Varying a minibinder against a Segatella Tudor domain-containing protein

The target was a Tudor domain-containing protein from Segatella.

Target sequence: MDKLEYIPGDFISVYVGVKKYIVEVIGTENENEVLSYQIKFPTGEIQYADKDNIVPIPLTPEILEKNGWKNDGYDWYKLPTKRAYLYITKDIITLGEFLVCVGLDRHNLASINFVHQLQHILFGLRLNSEMEV

Starting minibinder: GSERRIREYARAIELLIRRFPMFREEIEAFLPDFLEAARSRDPDDAYARAKAAERDLKRRIRRRVRREGRGAGEGKMVLDIVRKLIKKMRAEN

Co-folded model of the target and the binder:
Amino acid sequence: MDKLEYIPGDFISVYVGVKKYIVEVIGTENENEVLSYQIKFPTGEIQYADKDNIVPIPLTPEILEKNGWKNDGYDWYKLPTKRAYLYITKDIITLGEFLVCVGLDRHNLASINFVHQLQHILFGLRLNSEMEV
Amino acid sequence: GSERRIREYARAIELLIRRFPMFREEIEAFLPDFLEAARSRDPDDAYARAKAAERDLKRRIRRRVRREGRGAGEGKMVLDIVRKLIKKMRAEN
């Protein structure tokens, strides 16, 4: 059985032919030890996707800004919460990675690359993990 | 060539200063020492000089954190990034 990478609520991409679509995971099905993901298209259409056709969505500064993260002018993206600010910044050395931090001391929680990974962090912190992509 | 790589390192360190303005002085002091290390033709000398610069940076960061009573997490991030940069330099040298 493959390790479960995506959970309901996650946004991912799926290939249908040569076209790539942003979809929401709404469930999973394990049939004959083959894991497939139930996905919902923007039209509301529901399909099942094989893991091999799934592509995670890279996190970008543009996506962060769409979702309420504010750039502080020094390439930190901030999100206020009830208890503290969350901070995200691009890793200077490892391209494509983002460092997720909490509080004024910027304690590092994780290094992530993809939208669904940020959603998992927000969900685990009991924050709204719905995202616009 | 080699000069392009040195400029890339300098740019990375300048970005580090921008991301962590609390440690501007400390990182600015590190910059010339690291660039001199990166110019060495002897890989062992380059690595030894880079690690010496990192130790000096670590000492200066710890002093700043103690004096300010904050920034330990940011200081750790600066040092982690510098260690990645030293590894990158060593692999490219």
């Amino acid at each position: 059985m493959d390790k479960l990478e995506y959970i309901p609520g996650d946004f991912i991409s799926v290939y249908v032919g040569v076209k790539k679509y942003i979809v929401e995971v709404i469930g999973t099905e394990n049939e004959n030890e083959v894991l497939s993901y139930q996905i919902k298209f923007p039209t509301g259409e529901i399909q099942y996707a094989d893991k091999d056709n799934i592509v995670p969505i890279p996190l970008t500064p543009e996506i962060l800004e769409k979702n309420g993260w504010k750039n502080d002018g020094y390439d930190w993206y901030k999100l206020p919460t009830k208890r503290a600010y969350l901070y995200i910044t691009k890793d200077i050395i490892t391209l494509g990675e983002f460092l997720v931090c909490v509080g004024l001391d910027r304690h590092n929680l994780a290094s992530i690359n993809f939208v669904h990974q940020l959603q998992h962090i927000l969900f685990g912190l009991r924050l709204n993990s719905e995202m616009e992509v | 060539g080699s000069e392009r790589r040195i400029r890339e390192y300098a740019r990375a360190i300048e970005l580090l200063i921008r991301r962590f303005p609390m440690f501007r002085e400390e990182i600015e002091a590190f910059l010339p020492d690291f660039l001199e290390a990166a110019r060495s033709r002897d890989p062992d000398d380059a690595y030894a000089r880079a690690k010496a610069a990192e130790r000096d940076l670590k000492r200066r960061i710890r002093r700043r954190v103690r004096r300010e009573g904050r920034g330990a997490g940011e200081g750790k991030m600066v040092l982690d990034i510098v260690r990645k940069l030293i590894k990158k330099m060593r692999a490219e040298n």

Every structure and binding outcome here was predicted by computation, and none was measured.

With Arg19Glu and Glu74Thr, predicted binding weakened. The binder's Arg19, on helix 1, had rested against target Asp75 and Ile92 and hydrogen-bonded to target Trp76, Thr89 and Lys90. Its Glu74, on helix 4, had formed a salt bridge with target Arg106. The mutant could not be placed reliably, but putting an acid beside Asp75 and removing a charge pair could both have hurt. The start remained the running best.

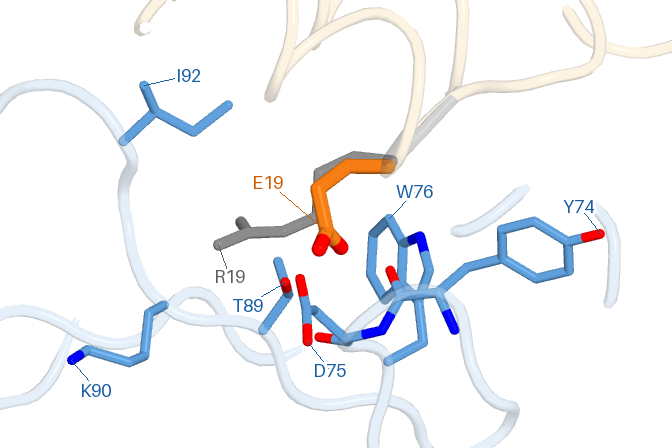
Arg19Glu laid onto the earlier pose near target Asp75, Trp76 and Thr89, with the old side chain gray, the new one orange and target residues blue. Here and below, any dashes link polar atoms that lie close in one sampled model; the text goes by what most predictions agree on, which may be fewer bonds.

The Leu16Trp and Ile81Lys variant lost predicted affinity. Binder Leu16 had touched target Ile92, and binder Ile81 the neighboring Ile93. No dependable arrangement emerged, though a bulky ring or a charge might fit poorly against these two greasy side chains.

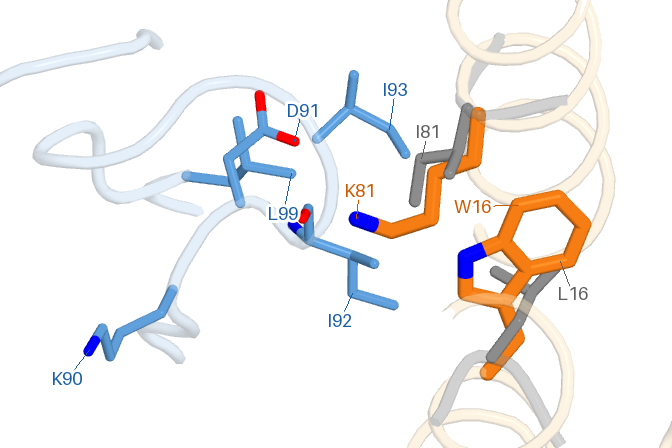
Ile81Lys and Leu16Trp laid onto the earlier pose near target Ile92 and Ile93.

When introduced into this binder, Leu16Met improved modelled binding. Methionine lay against target Ile92 just as leucine had, so the contacts did not explain the gain, although a flexible, unbranched chain may have fitted more easily. This mutant became the running best.

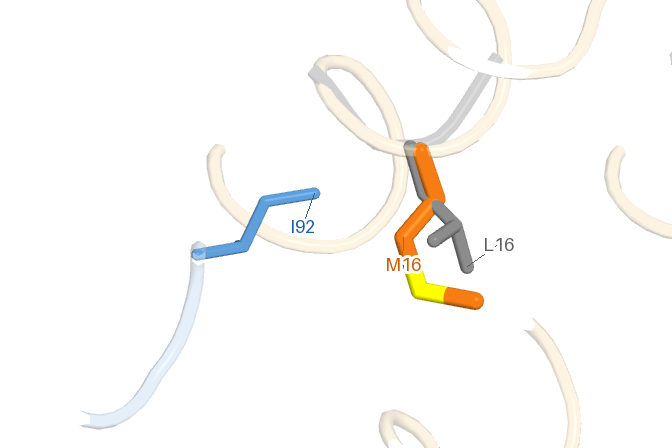
Leu16Met beside target Ile92.

Versus the running best, Arg19Lys with Glu74Gln was predicted to bind about equally well. Lysine, also long and positive, kept arginine's hydrogen bonds and its contact with target Ile92 while losing its other packing. Glutamine gave up the salt bridge but still leaned on target Arg106. Neither edit was kept.

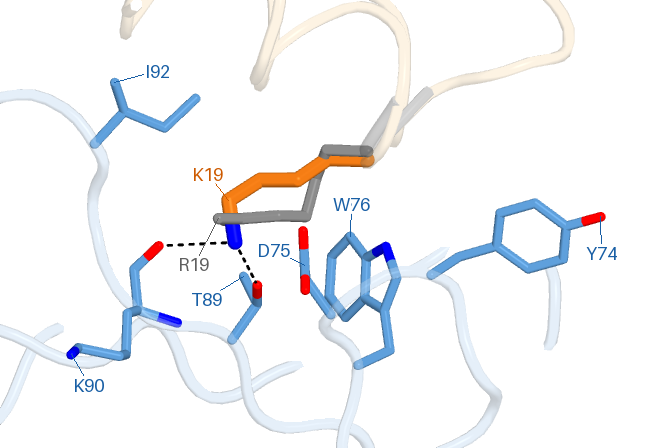
Arg19Lys among target Trp76, Thr89, Lys90 and Ile92.

My read on the prediction for Ala12Leu with Glu74Leu: probably a gain in affinity. On helix 1, alanine had only grazed target Ile92 and Ile93, whereas the larger leucine settled against Ile92. Binder Leu74 stayed against target Arg106, without the salt bridge or the backbone hydrogen bond to target Asp105. Binder Pro21 and Ile81 also picked up contacts with target Tyr74 and Ile92, respectively. Added nonpolar contact plausibly outweighed the polar losses, and both edits were carried forward.

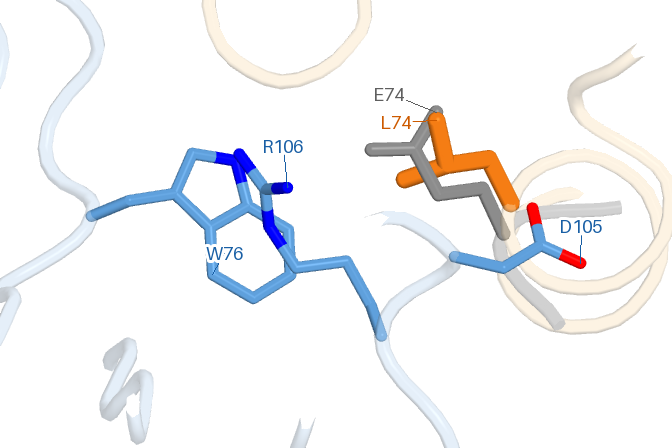
Glu74Leu near target Trp76, Asp105 and Arg106.

The takeaway for Asp80Leu: computed binding held about steady. Neither side chain at this helix 4 position made lasting contact with the target, and the edit was dropped.

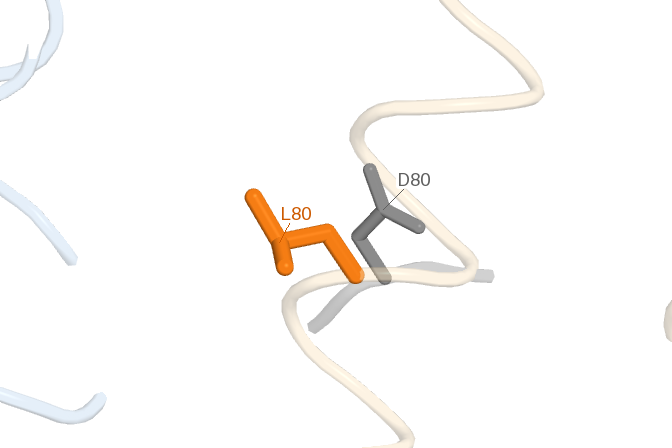
Asp80Leu, with no target residue near enough to draw.

With Leu15Glu and Ala72Arg, predicted binding stayed much the same. Binder Glu15 still touched target Ile92 but brought its negative charge near target Asp75, and binder Arg19 lost some packing. Binder position 72 bonded to target Asp105 through its backbone, which may explain why it tolerated a new side chain. Neither edit was retained.

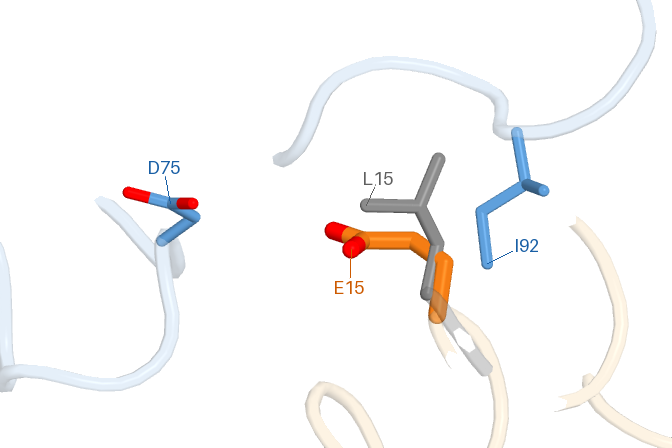
Leu15Glu beside target Asp75 and Ile92.

The Arg19Asn and Leu74Trp variant suffered a large loss of predicted affinity, and its position on the target was uncertain. Asparagine was probably too short to replace arginine's reach across target Asp75, Thr89 and Ile92, though the bulky tryptophan may have contributed.

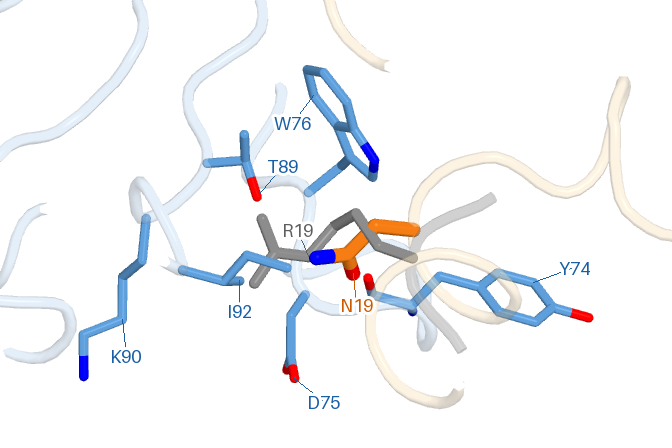
Arg19Asn with target Asp75, Trp76, Thr89 and Ile92.

When introduced together, Arg19Tyr and Ala72Asn severely impaired modelled binding, again leaving no trustworthy pose. Since binder position 72 had already tolerated arginine, suspicion fell mainly on the rigid, uncharged ring at position 19.

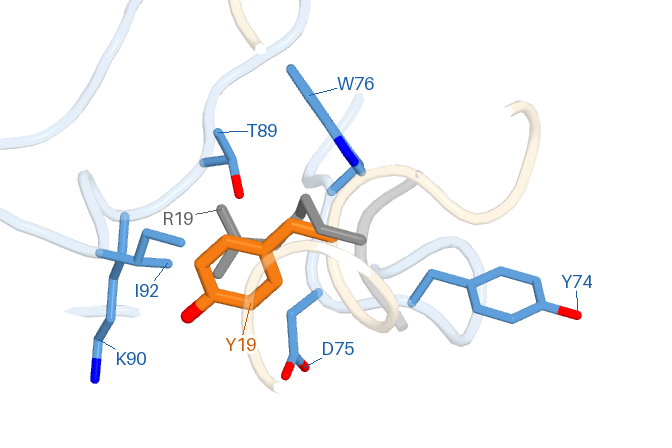
Arg19Tyr with target Asp75, Trp76, Thr89 and Lys90.

Versus the running best, Leu15Phe was predicted to bind far worse. Both side chains touched target Ile92, so the contacts offered no explanation. Perhaps the ring was too bulky for this stretch of helix 1.

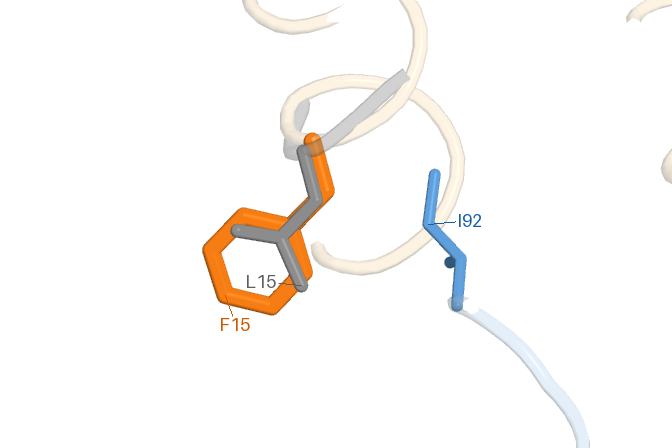
Leu15Phe beside target Ile92.

My read on Arg19Val: probably a large loss in affinity, going by the prediction. No convincing complex formed. Valine's short, nonpolar side chain cannot donate hydrogen bonds to target Thr89 or the Lys90 backbone, which likely mattered.

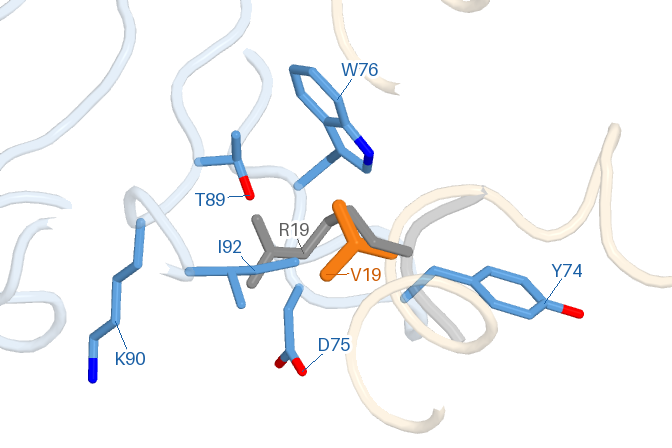
Arg19Val with target Trp76, Thr89 and Lys90.

The takeaway for Arg19Lys with Leu74Gln: predicted binding deteriorated. Lysine again kept the hydrogen bonds with less packing, and glutamine restored the backbone bond to target Asp105. However, binder Pro21 and Ile81 lost their contacts with target Tyr74 and Ile92. The same residue pair had earlier matched a binder carrying Glu74, so falling short here hinted that Leu74 was useful, without isolating it.

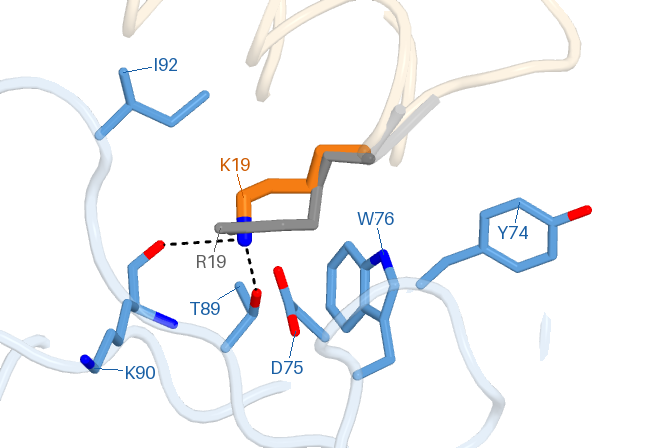
Arg19Lys with target Tyr74, Trp76, Thr89 and Ile92.

With Arg19Gln, computed binding weakened sharply. Glutamine preserved the hydrogen bonds to target Trp76, Thr89 and Lys90, but none of arginine's packing. Those bonds alone were apparently not enough: the site seemed to want a long side chain, a positive charge near target Asp75, or both.

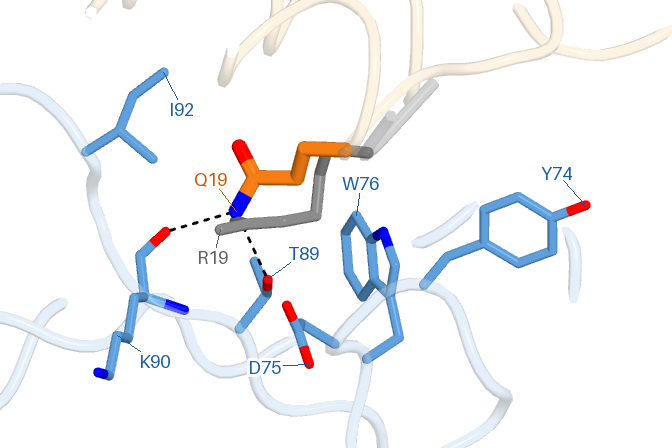
Arg19Gln among target Asp75, Trp76, Thr89 and Lys90.

The Arg19Pro variant lost a great deal of predicted affinity. Proline held on only to target Trp76. Binder Arg18 gained packing against target Asp75, while binder Ile81 lost touch with target Ile92. Besides lacking arginine's reach and charge, proline may have strained helix 1.

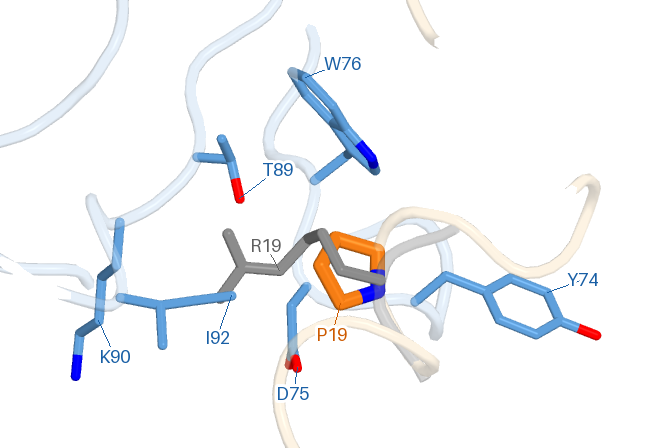
Arg19Pro near target Asp75, Trp76 and Ile92.

When introduced into helix 4, Met77Leu and Ile81Leu improved predicted binding. Binder Leu77 stayed on target Trp76 and traded target Cys101 for Asn108, while binder Leu81 kept target Ile93 and let go of Ile92. Binder Lys84 gained a hydrogen bond to target Thr94, and binder Arg19 lost its packing against target Thr89. The leucines may have seated the helix better, though neither could be credited alone. Both joined the running best.

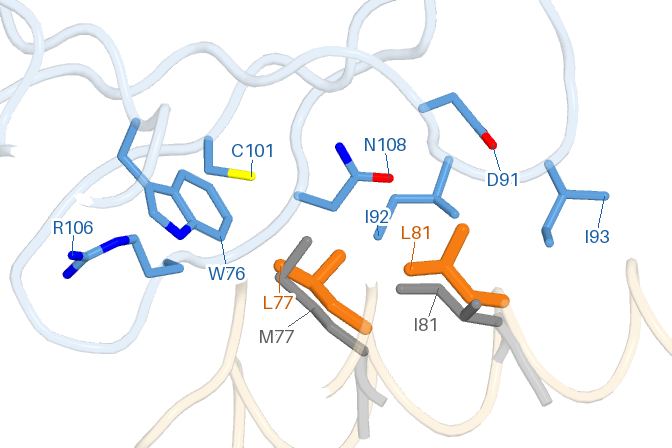
Met77Leu and Ile81Leu near target Trp76, Ile93, Cys101 and Asn108.

Versus the running best, Phe20Met with Leu85Tyr was expected to bind far worse. Phe20, in a binder loop, had rested on target Trp76, and binder Leu85 on target Ile93. With no reliable pose to inspect, the loss of an aromatic partner for Trp76 and crowding at Ile93 were both plausible causes.

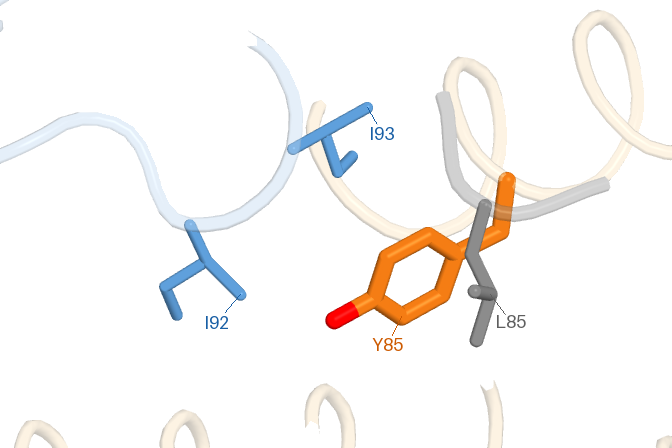
Leu85Tyr with target Ile92 and Ile93.

My read on Lys76Ser with Lys87Arg: probably no real difference in predicted affinity. These helix 4 positions did not consistently touch the target before or after, and the edits were left out.

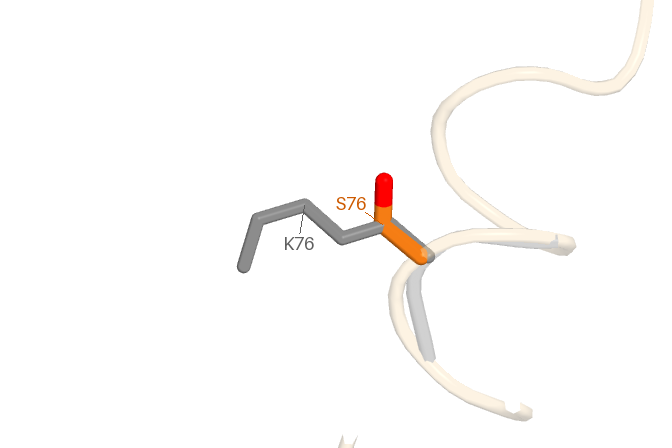
Lys76Ser, with no target residue close enough to show.

The best design overall carried Ala12Leu, Leu16Met, Glu74Leu, Met77Leu and Ile81Leu. It was predicted to bind far better than the start, with a confidently modelled interface.

Its sequence: GSERRIREYARLIELMIRRFPMFREEIEAFLPDFLEAARSRDPDDAYARAKAAERDLKRRIRRRVRREGRGAGLGKLVLDLVRKLIKKMRAEN

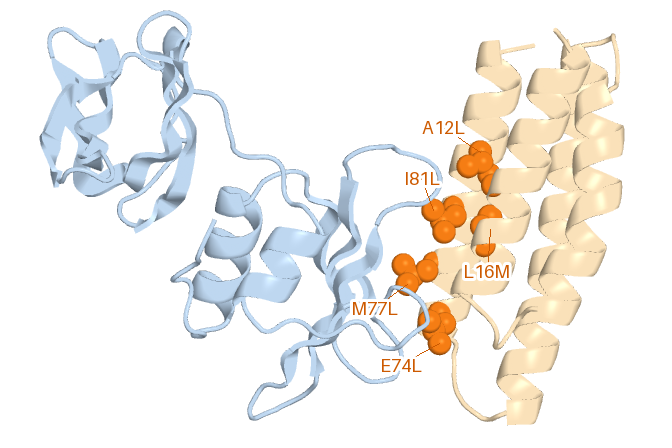
The whole final complex, with the target pale blue, the binder pale orange and side chains that differ from the start as orange spheres.

The predictions favored a binder that covered target Ile92 and Ile93 with nonaromatic, hydrophobic side chains: Leu12, Leu15 and Met16 from helix 1, and Leu81 and Leu85 from helix 4. Binder Phe20, Leu74 and Leu77 gathered around target Trp76, with Leu74 also against target Arg106, where a salt bridge appeared dispensable. In the best design, the backbone of binder residues 71 to 74 hydrogen-bonded to target Asp105, and binder Lys84 paired with target Asp91 and Glu97.

At binder position 19, the predictions favored arginine, which combined length, positive charge and hydrogen bonding. Only lysine came close, and every mutant with a neutral or acidic residue there fared worse. They also argued against phenylalanine at binder position 15 and, less certainly because the edits came in pairs, against large rings at 16, 74 and 85. Edits at binder positions 76, 80 and 87, which had no steady hold on the target, made little predicted difference.